Interviewer: Let's start with the two sequences. What is the target?

Designer: An S1 motif domain-containing protein from Streptosporangiaceae, possibly one domain of a longer chain: MSTPTETAPTIGRIVHYKLSGHDVSMINLESMQSFGGQSVIRSPAKLGDVLPAIITRTYEGSGSAVNLQVFLDGNHSYWATSRSQGTDHGQWSWPTRA

Interviewer: And the binder you start from?

Designer: A nanobody of 119 residues, numbered here straight along the chain: QVQLQESGGGLVQAGGSLRLSCAASGITVRGNILAWYRQTPGKQRERIAIIFPDGIIEYVDSVKGRFTISRDDAKNTMYLQMNSLIPEDTAVYYCNLVKETDDYMYFFWGRGTQVTVSS

Predicted starting complex, target first:
């Protein structure tokens, strides 16, 4: 990180987002193509995957909470709401410079 | 072999209540994703309530506050309590169990139970 103080989130900023188990389940459930009977699908998302995301909403007085549009590797995106800053599952963080 | 069997459907007057049950055999409800779907003729099945293994529960807006999903691990059964029913709730209701592994999701469905809400 370039500074010890966290920069306030603003709409349109690109961040990294680490998928929670709930996020994975929702993403994978939406990839289902058939109903009825038994079926099996390959899961396109895994717990702890870190993906690029864009901040789509900030919240006054809610600290680091934001809504994110998370970009999957492919032709899908996932809307994650009210996610706080951090490095744990279900949290967003500023990308680090290489 | 995995089987899911819904019960508790039927005809009810608007404003009334029904409780649907889904008994599972060949697989446990504990540790799996559980959901209720409904379908009207000519439309795709929609998920209306879902409970995750960690206890997180979600509803679509049209049923939130009126319907409650729950499970009883000891009876290997899940439930949908349906209150304040309206004619728009008329549909076939299906229970769904999803077993999630690292690489795959396995979907199991009941045969459905008809709910009809008269005005």
């Amino acid at each position: 990180m370039s500074t010890p103080t966290e920069t306030a989130p603003t709409i349109g900023r690109i961040v990294h987002y680490k998928l929670s188990g709930h996020d994975v389940s929702m993403i994978n459930l939406e990839s289902m193509q058939s109903f009825g009977g038994q079926s099996v699908i390959r899961s396109p998302a895994k717990l702890g995957d870190v993906l690029p995301a864009i901040i789509t909403r900030t919240y006054e007085g809610s600290g680091s909470a934001v809504n994110l549009q998370v970009f999957l590797d492919g032709n899908h995106s996932y809307w994650a709401t009210s996610r706080s800053q951090g490095t744990d599952h279900g949290q967003w963080s500023w990308p680090t410079r290489a | 072999q995995v089987q899911l069997q819904e019960s508790g459907g039927g005809l009810v007057q608007a404003g009334g209540s029904l409780r649907l049950s889904c008994a599972a055999s060949g697989i446990t409800v504990r540790g799996n994703i559980l959901a209720w779907y409904r379908q009207t003729p000519g439309k795709q099945r929609e998920r209306i309530a879902i409970i995750f293994p960690d206890g997180i529960i979600e509803y679509v807006d049209s049923v939130k506050g009126r319907f409650t999903i729950s499970r009883d691990d000891a009876k290997n059964t899940m439930y949908l309590q349906m209150n304040s029913l309206i004619p728009e709730d008329t549909a076939v209701y299906y229970c769904n169990l999803v077993k999630e592994t690292d690489d795959y999701m396995y979907f199991f469905w009941g045969r459905g139970t008809q709910v009809t809400v008269s005005s």

Interviewer: Where does it sit on the target?

Designer: On a patch made of the target's helix from His22 to Ser31, its strand from Gln38 to Arg42, and the loops beside them. The patch is largely greasy, with Met26, Leu29, Met32, Val40 and Ile41, but it has polar spots at Ser25 and Asn28 and positive charge at Arg42 and Lys46. The binder's third loop, CDR3, does most of the work. Its Met105 and Phe107 cover the greasy centre, Tyr104 lies on Val40 and Arg42, Glu100 hydrogen-bonds to Ser25, and Asp103 forms a salt bridge with Lys46. From CDR2, Phe52 covers His22, Ser25 and Met26.

Interviewer: How solid is all this?

Designer: Every structure and every verdict on binding here is computed; nobody has measured any of it.

Interviewer: First trial: Asp103Thr together with Met105Phe, both in the binder's CDR3. Frankly, is the pair bad news for binding?

Designer: No, good news: predicted binding rises, by a plain margin. Thr103 gives up the salt bridge with the target's Lys46 but keeps its backbone-to-backbone hydrogen bond with Ser43. Phe105 trades contacts with Ser25 and Leu29 for Arg42 and Ser43, while holding Asn28 and Ile41. Elsewhere, Glu100 adds a hydrogen bond to Asn28. A broad aromatic ring at 105 may suit this surface, but the trial can't divide the credit. Both mutations carry forward.

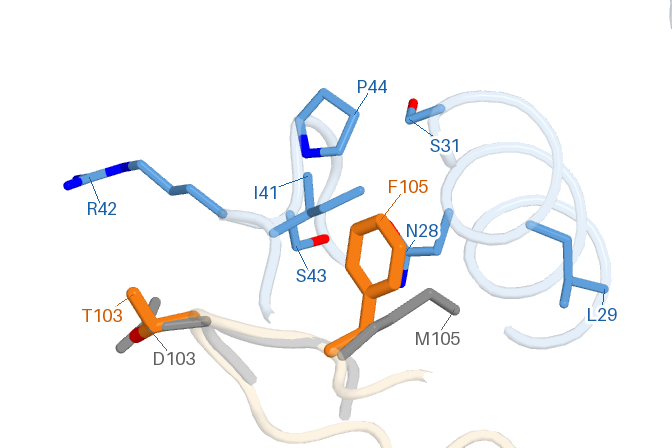
Asp103Thr and Met105Phe on the binder, old side chains gray and new ones orange, with target residues including Asn28, Ile41, Arg42 and Ser43 in blue. In every panel, a dashed line is a polar contact in that particular model; the text goes by what most predictions agree on, which may be fewer bonds.

Interviewer: Next, Glu100Gln in CDR3. How would you characterise its effect on binding to the target?

Designer: Unfavourable: the predictions show binding suffering a large loss. Glu100 hydrogen-bonds to the target's Ser25 and Asn28 and rests against Ser25. With Gln, the model can't settle on a placement, so there are no new contacts to read. Gln is nearly the same size but uncharged, so the negative charge probably matters. Glu100 stays.

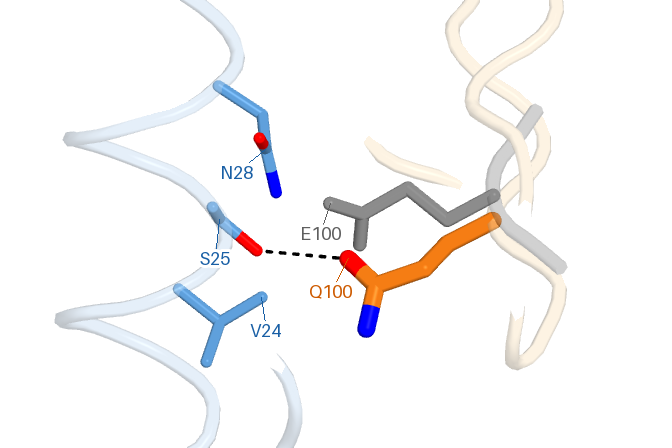
Glu100Gln on the binder, beside the target's Val24, Ser25 and Asn28.

Interviewer: Now Asp102Gln, two residues along. What's its effect on binding?

Designer: Negative, as predicted, though the drop is plain rather than large. Asp102 only grazes the target's Lys46, and the model gives no reliable position for Gln102. Losing a negative charge near a positive lysine is a possible reason, but such a slight contact makes it a tentative one. Asp102 stays.

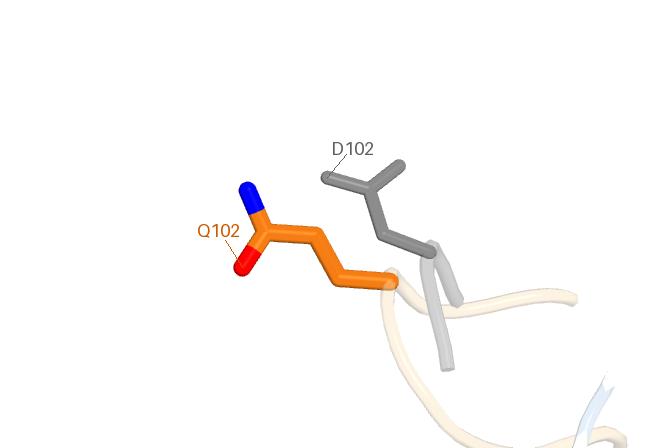
Asp102Gln on the binder, with no target residue close enough to be drawn.

Interviewer: Glu58Ile in CDR2, combined with Tyr104Gln in CDR3: good idea or bad idea for binding?

Designer: Bad idea; predicted binding drops a long way. Glu58 starts with a hydrogen bond to the target's His22, and Tyr104 lies against Val40 and Arg42. Neither replacement gets a trustworthy position. Ile can't make Glu's side-chain hydrogen bond, and Gln has no aromatic ring, so either change could hurt. The pair doesn't say which does, and the running best is unchanged.

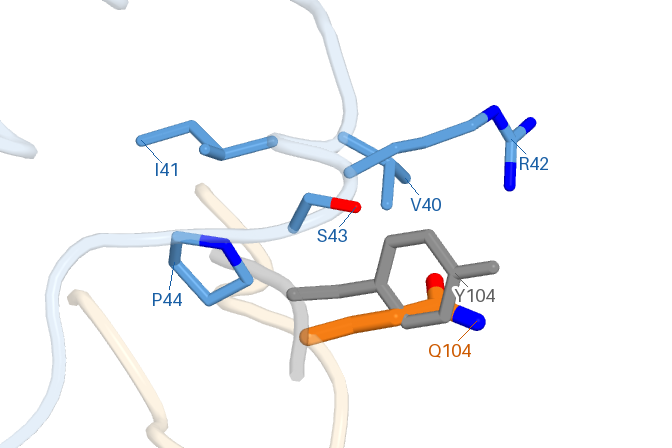
The Tyr104Gln mutation from the pair with Glu58Ile, near the target's Val40, Ile41 and Arg42.

Interviewer: Does Ile33Val in CDR1, paired with Phe105Leu in CDR3, bring about stronger binding than that of the running best?

Designer: No, binding weakens, and the predicted loss is large. Ile33 has only a marginal contact with the target's Ser25. Phe105 does far more, covering Asn28, Ile41, Arg42 and Ser43 and sharing a backbone-to-backbone hydrogen bond with Ile41. The modelled complex is too uncertain to show what Val33 and Leu105 touch. Leu is greasy but smaller than Phe and not aromatic, which may be part of the cost. Neither mutation is kept.

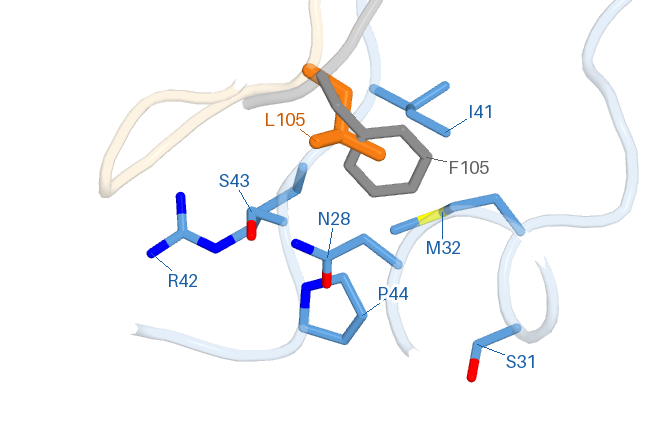
The Phe105Leu mutation from the pair with Ile33Val, near the target's Asn28, Ile41, Arg42 and Ser43.

Interviewer: Phe107Asp, also in CDR3. Be honest, is it bad news for binding?

Designer: Yes, binding suffers badly in the predictions. Phe107 sits on the target's Leu29 and Met32, and its backbone pairs with that of Ser39. Asp107 finds no dependable place. A charged side chain is a poor match for two greasy ones, which likely explains the loss. Phe107 remains.

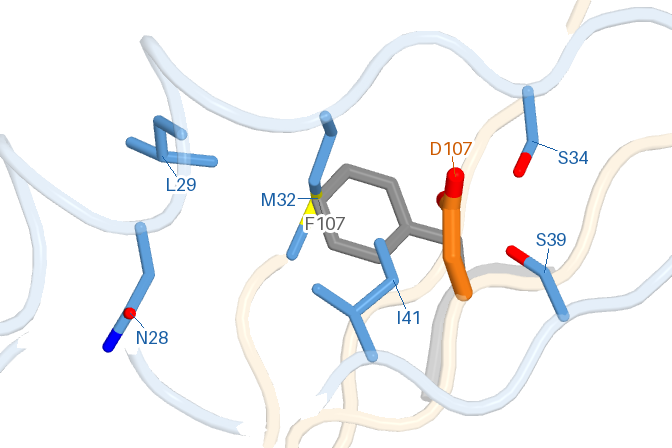
Phe107Asp on the binder, near the target's Leu29, Met32, Ser39 and Ile41.

Interviewer: Characterise the effect of Tyr104Leu, this time with nothing alongside it.

Designer: Unfavourable: predicted binding falls sharply. Tyr104 covers the target's Val40 and Arg42, and the model is unsure where Leu104 goes. Leu is greasy, so grease alone doesn't seem to be enough here. The larger aromatic ring, with its hydroxyl, probably suits a valine next to an arginine better. Tyr104 stays.

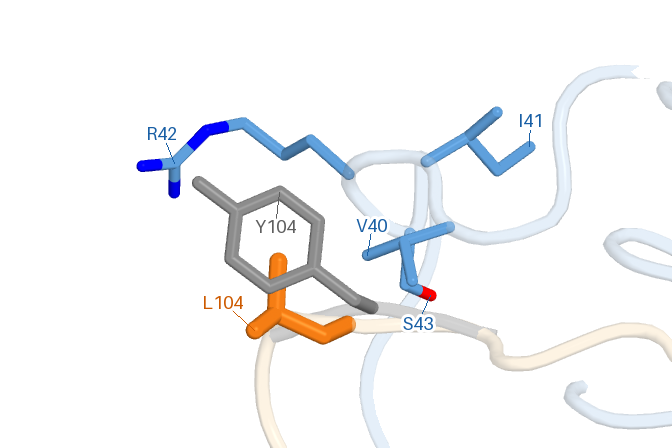
Tyr104Leu on the binder, near the target's Val40, Ile41 and Arg42.

Interviewer: Ile50Phe in CDR2 with Phe108Asn in CDR3. What's the effect on binding?

Designer: Negative, and strongly so by prediction. Ile50 just reaches the target's Leu29, while Phe108 lies against Gln38. Neither new side chain is placed with any confidence. Phe may be too bulky for position 50, and Asn gives up the ring at 108, but the two effects can't be separated. Both mutations are dropped.

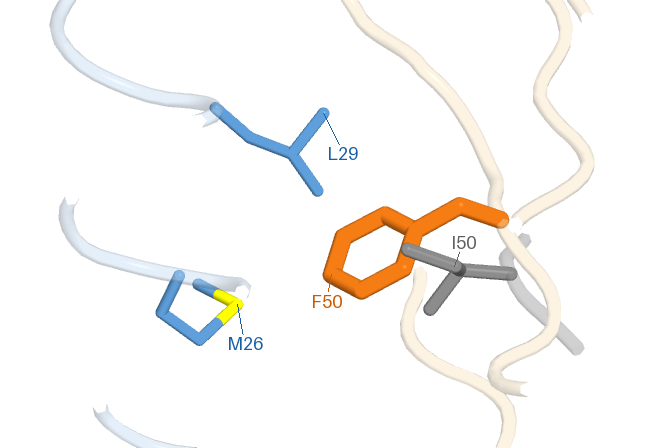
The Ile50Phe mutation from the pair with Phe108Asn, near the target's Met26 and Leu29.

Interviewer: Back to position 107, with Phe107Ile. Good idea or bad idea?

Designer: Good idea: affinity is predicted to rise, and by a large step. Ile107 keeps Met32 and the backbone pairing with Ser39, and swaps Leu29 for Ile41. Around it, the binder's Phe52 picks up Leu29, Tyr104 picks up Ile41, and the backbone of Val2 hydrogen-bonds to Gln38. Glu58 loses its hydrogen bond to His22. A smaller, still greasy side chain may let the neighbours fit more closely. Ile107 joins the running best.

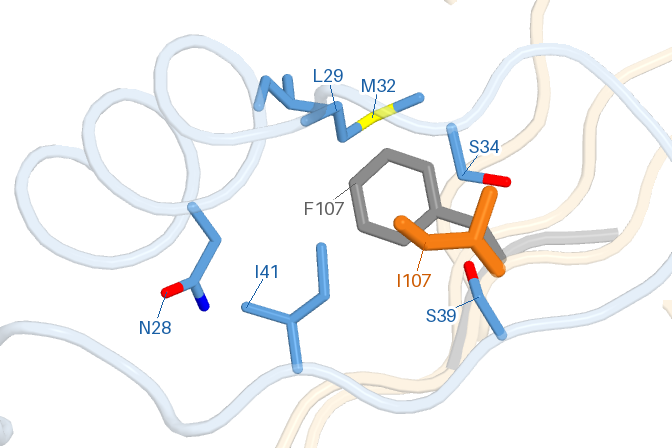
Phe107Ile on the binder, near the target's Leu29, Met32, Ser39 and Ile41.

Interviewer: Does Ile50Val, on its own, give stronger binding than that of the running best?

Designer: No, binding weakens, with a large predicted drop. Val50 grazes the target's Leu29 just as Ile50 does. The changes are elsewhere: Trp109 loses Phe35 and its backbone-to-backbone hydrogen bond with Gly37, while Arg47 gains Leu29 and Glu58 regains its hydrogen bond to His22. Val is slightly smaller, and that may loosen the fit, but the contacts don't fully account for so big a loss. Ile50 stays.

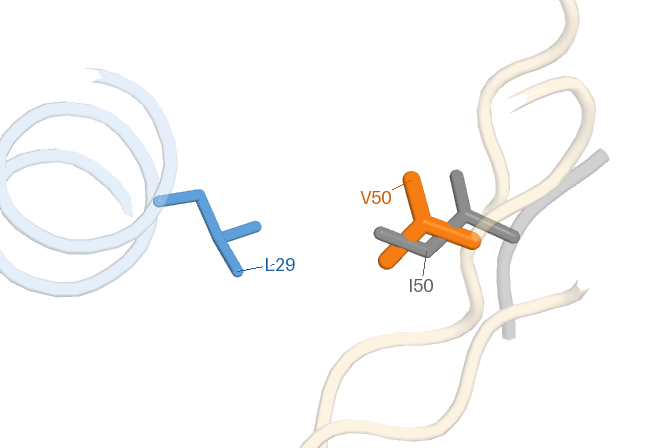
Ile50Val on the binder, beside the target's Leu29.

Interviewer: Ile50Val again, now with Ile56Met, also in CDR2. Is this pair bad news for binding?

Designer: Yes, predicted binding suffers heavily. Ile56 has no steady contact with the target, whereas Met56 reaches His22. That extra contact doesn't rescue the design. Ile50Val is costly by itself, so the pair says little about Met56 alone. The running best keeps both isoleucines.

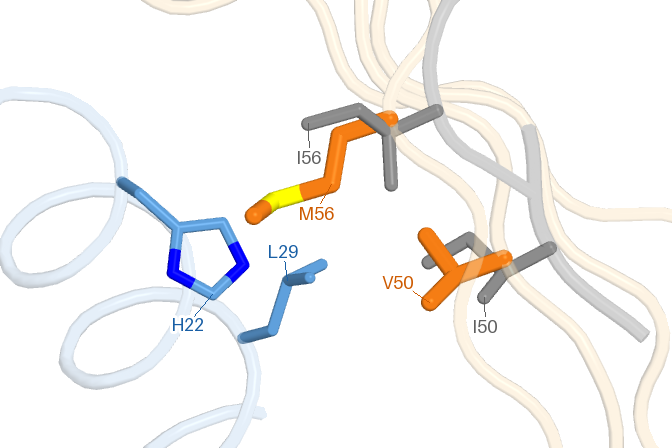
Ile50Val and Ile56Met on the binder, near the target's His22 and Leu29.

Interviewer: Phe105Met puts the original residue back at 105. How do you characterise its effect?

Designer: Unfavourable: the predictions have binding suffer, by a plain margin. Met105 keeps the target's Asn28 and Ile41, including the backbone pairing with Ile41, but loses Arg42 and Ser43. Its neighbour Tyr104 also lets go of Ile41. Met is greasy but has no flat ring to spread over this surface, a likely reason. It also suggests that Phe105 earns its place in the running best, where it remains.

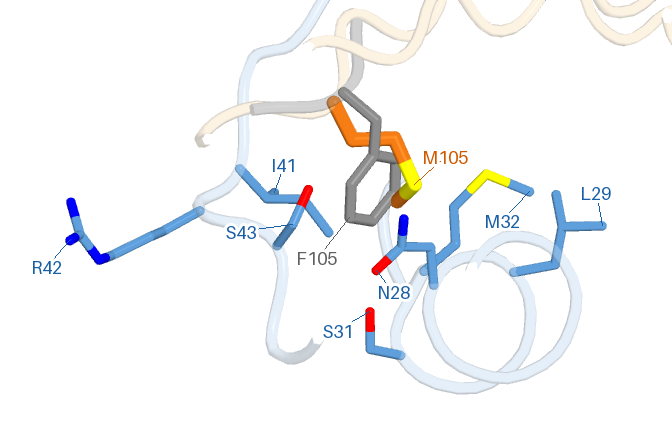
Phe105Met on the binder, near the target's Asn28, Ile41, Arg42 and Ser43.

Interviewer: Thr103Asp with Phe105Met restores both original residues. The effect?

Designer: Negative, again by a plain predicted margin. Asp103 recovers the salt bridge with the target's Lys46 and keeps the backbone pairing with Ser43. Met105 shows the same losses as before, at Arg42 and Ser43. The regained salt bridge isn't enough to lift the pair to the running best, perhaps because it sits at a polar edge while the ring covers more surface. Thr103 and Phe105 stay.

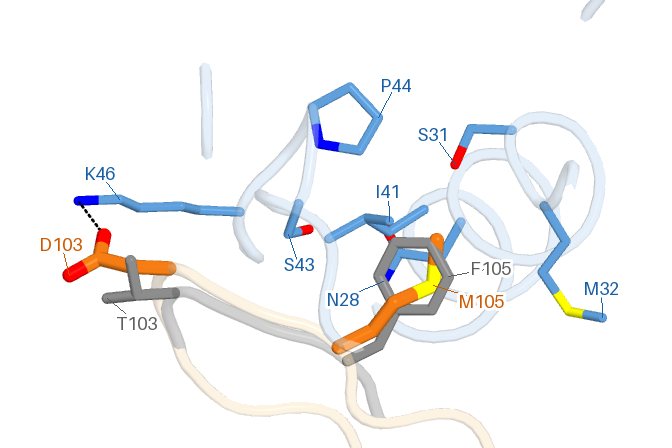
Thr103Asp and Phe105Met on the binder, near the target's Asn28, Ile41, Ser43 and Lys46.

Interviewer: Ile33Val with Ile107Phe: good idea or bad idea for binding?

Designer: Bad idea; binding is predicted to drop steeply. In the running best, Ile33 rests on the target's Ser25, and Ile107 covers Met32 and Ile41. The model commits to no position for either replacement. Phe107 is already the weaker choice in the direct comparison with Ile, probably because of its bulk, so it may carry much of the loss. What Val33 adds is unknown, and neither mutation is adopted.

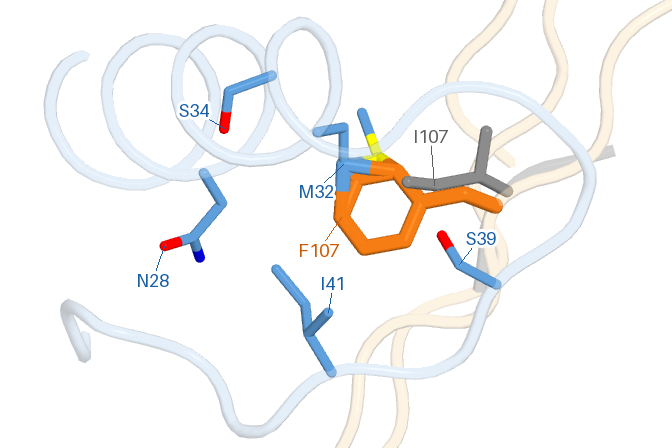
The Ile107Phe mutation from the pair with Ile33Val, near the target's Met32, Ser39 and Ile41.

Interviewer: Does Pro53Ser in CDR2, with Glu100Gln in CDR3, bring about stronger binding than that of the running best?

Designer: No, binding weakens, and the predicted loss is large. Yet the contacts barely register it. Residue 53 has no steady contact before or after, and Gln100 keeps Glu100's hydrogen bonds to the target's Ser25 and Asn28. The lost negative charge is a candidate, since Glu100Gln also fails alone, but these contacts don't explain the result. Pro53 and Glu100 stay.

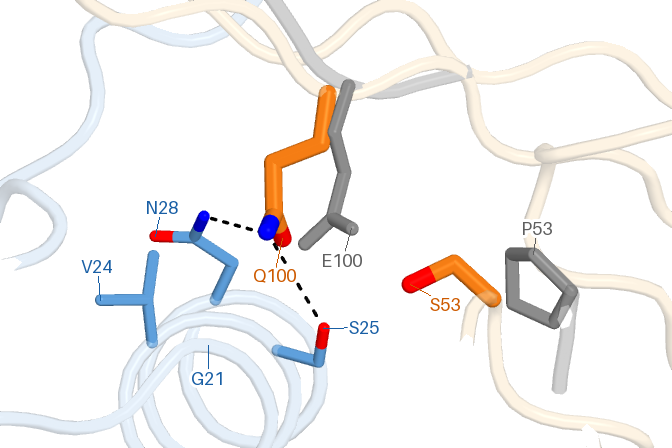
Glu100Gln and Pro53Ser on the binder, near the target's Val24, Ser25 and Asn28.

Interviewer: And Ile33Val with Asp102Gln. Honestly, bad news for binding?

Designer: Yes, predicted binding suffers a large loss. Ile33 lies on the target's Ser25 and Asp102 skims Lys46; neither substitute is positioned reliably. Asp102Gln is harmful alone in the earlier background, and the missing charge may contribute again. Val33 never appears without a partner, so its share stays open. The running best is unchanged.

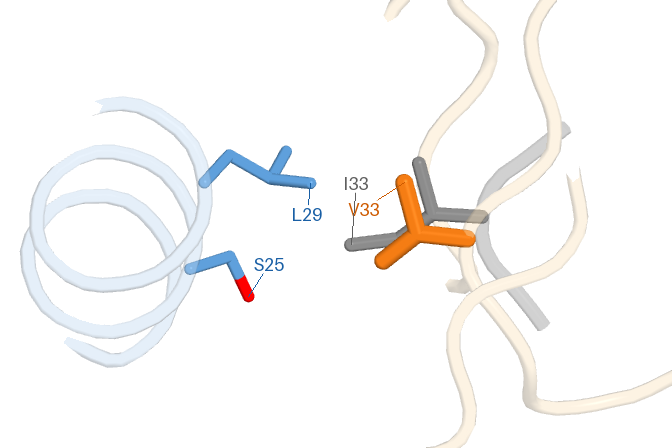
The Ile33Val mutation from the pair with Asp102Gln, near the target's Ser25 and Leu29.

Interviewer: So which design is the overall best?

Designer: The one carrying Asp103Thr, Met105Phe and Phe107Ile, predicted to bind far better than the start, with moderate confidence in its interface: QVQLQESGGGLVQAGGSLRLSCAASGITVRGNILAWYRQTPGKQRERIAIIFPDGIIEYVDSVKGRFTISRDDAKNTMYLQMNSLIPEDTAVYYCNLVKETDTYFYIFWGRGTQVTVSS

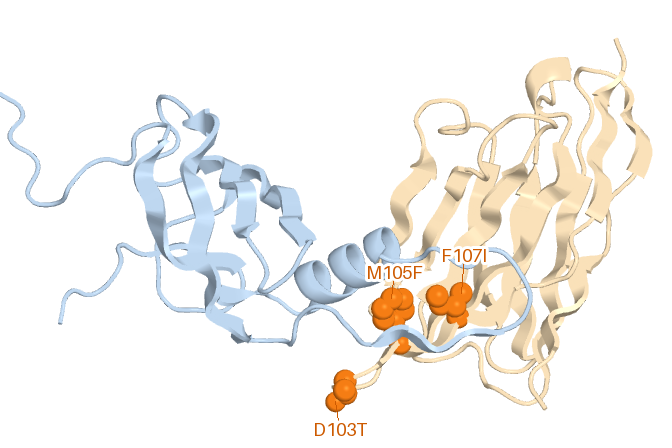
The whole final complex, target in pale blue and binder in pale orange, with the side chains that differ from the start as orange spheres.

Interviewer: What does this target want from a binder, then?

Designer: The predictions favor a CDR3 that lays greasy and aromatic side chains over the target's strand and the neighbouring helix, while its backbone pairs with Ser39, Ile41 and Ser43.

Position 105 wants Phe, over Asn28, Ile41, Arg42 and Ser43. Met is weaker there, and Leu fails in the one pair that includes it. Position 104 wants Tyr, on Val40, Ile41 and Arg42; Leu fails alone, and Gln fails alongside another mutation. Position 107 wants a greasy side chain of moderate size against Met32 and Ile41. Ile beats Phe, and Asp is a poor choice.

Interviewer: And around that core?

Designer: Keep Glu at 100, facing Ser25 and Asn28, because Gln loses both alone and in a pair. Keep Asp at 102, though the reason is less clear. Keep Ile at 50: even Val is costly, and Phe fails in company with Phe108Asn. That pair also makes Phe108, on Gln38, worth keeping, with less certainty.

Interviewer: What remains open?

Designer: Thr103 arrives together with Phe105, so its own value is unproven; the salt bridge that Asp offers to Lys46 doesn't make up for losing Phe105. Ile33Val appears only in losing pairs, so keeping Ile is the cautious choice. Changes at 53, 56 and 58 are never tested alone.

The broad lesson is to avoid placing charge against the greasy centre, trading away the aromatic rings at 104 and 105, or removing the acids at 100 and 102. A new contact is also no guarantee of a better design: Met56 gains one, and its pair still loses.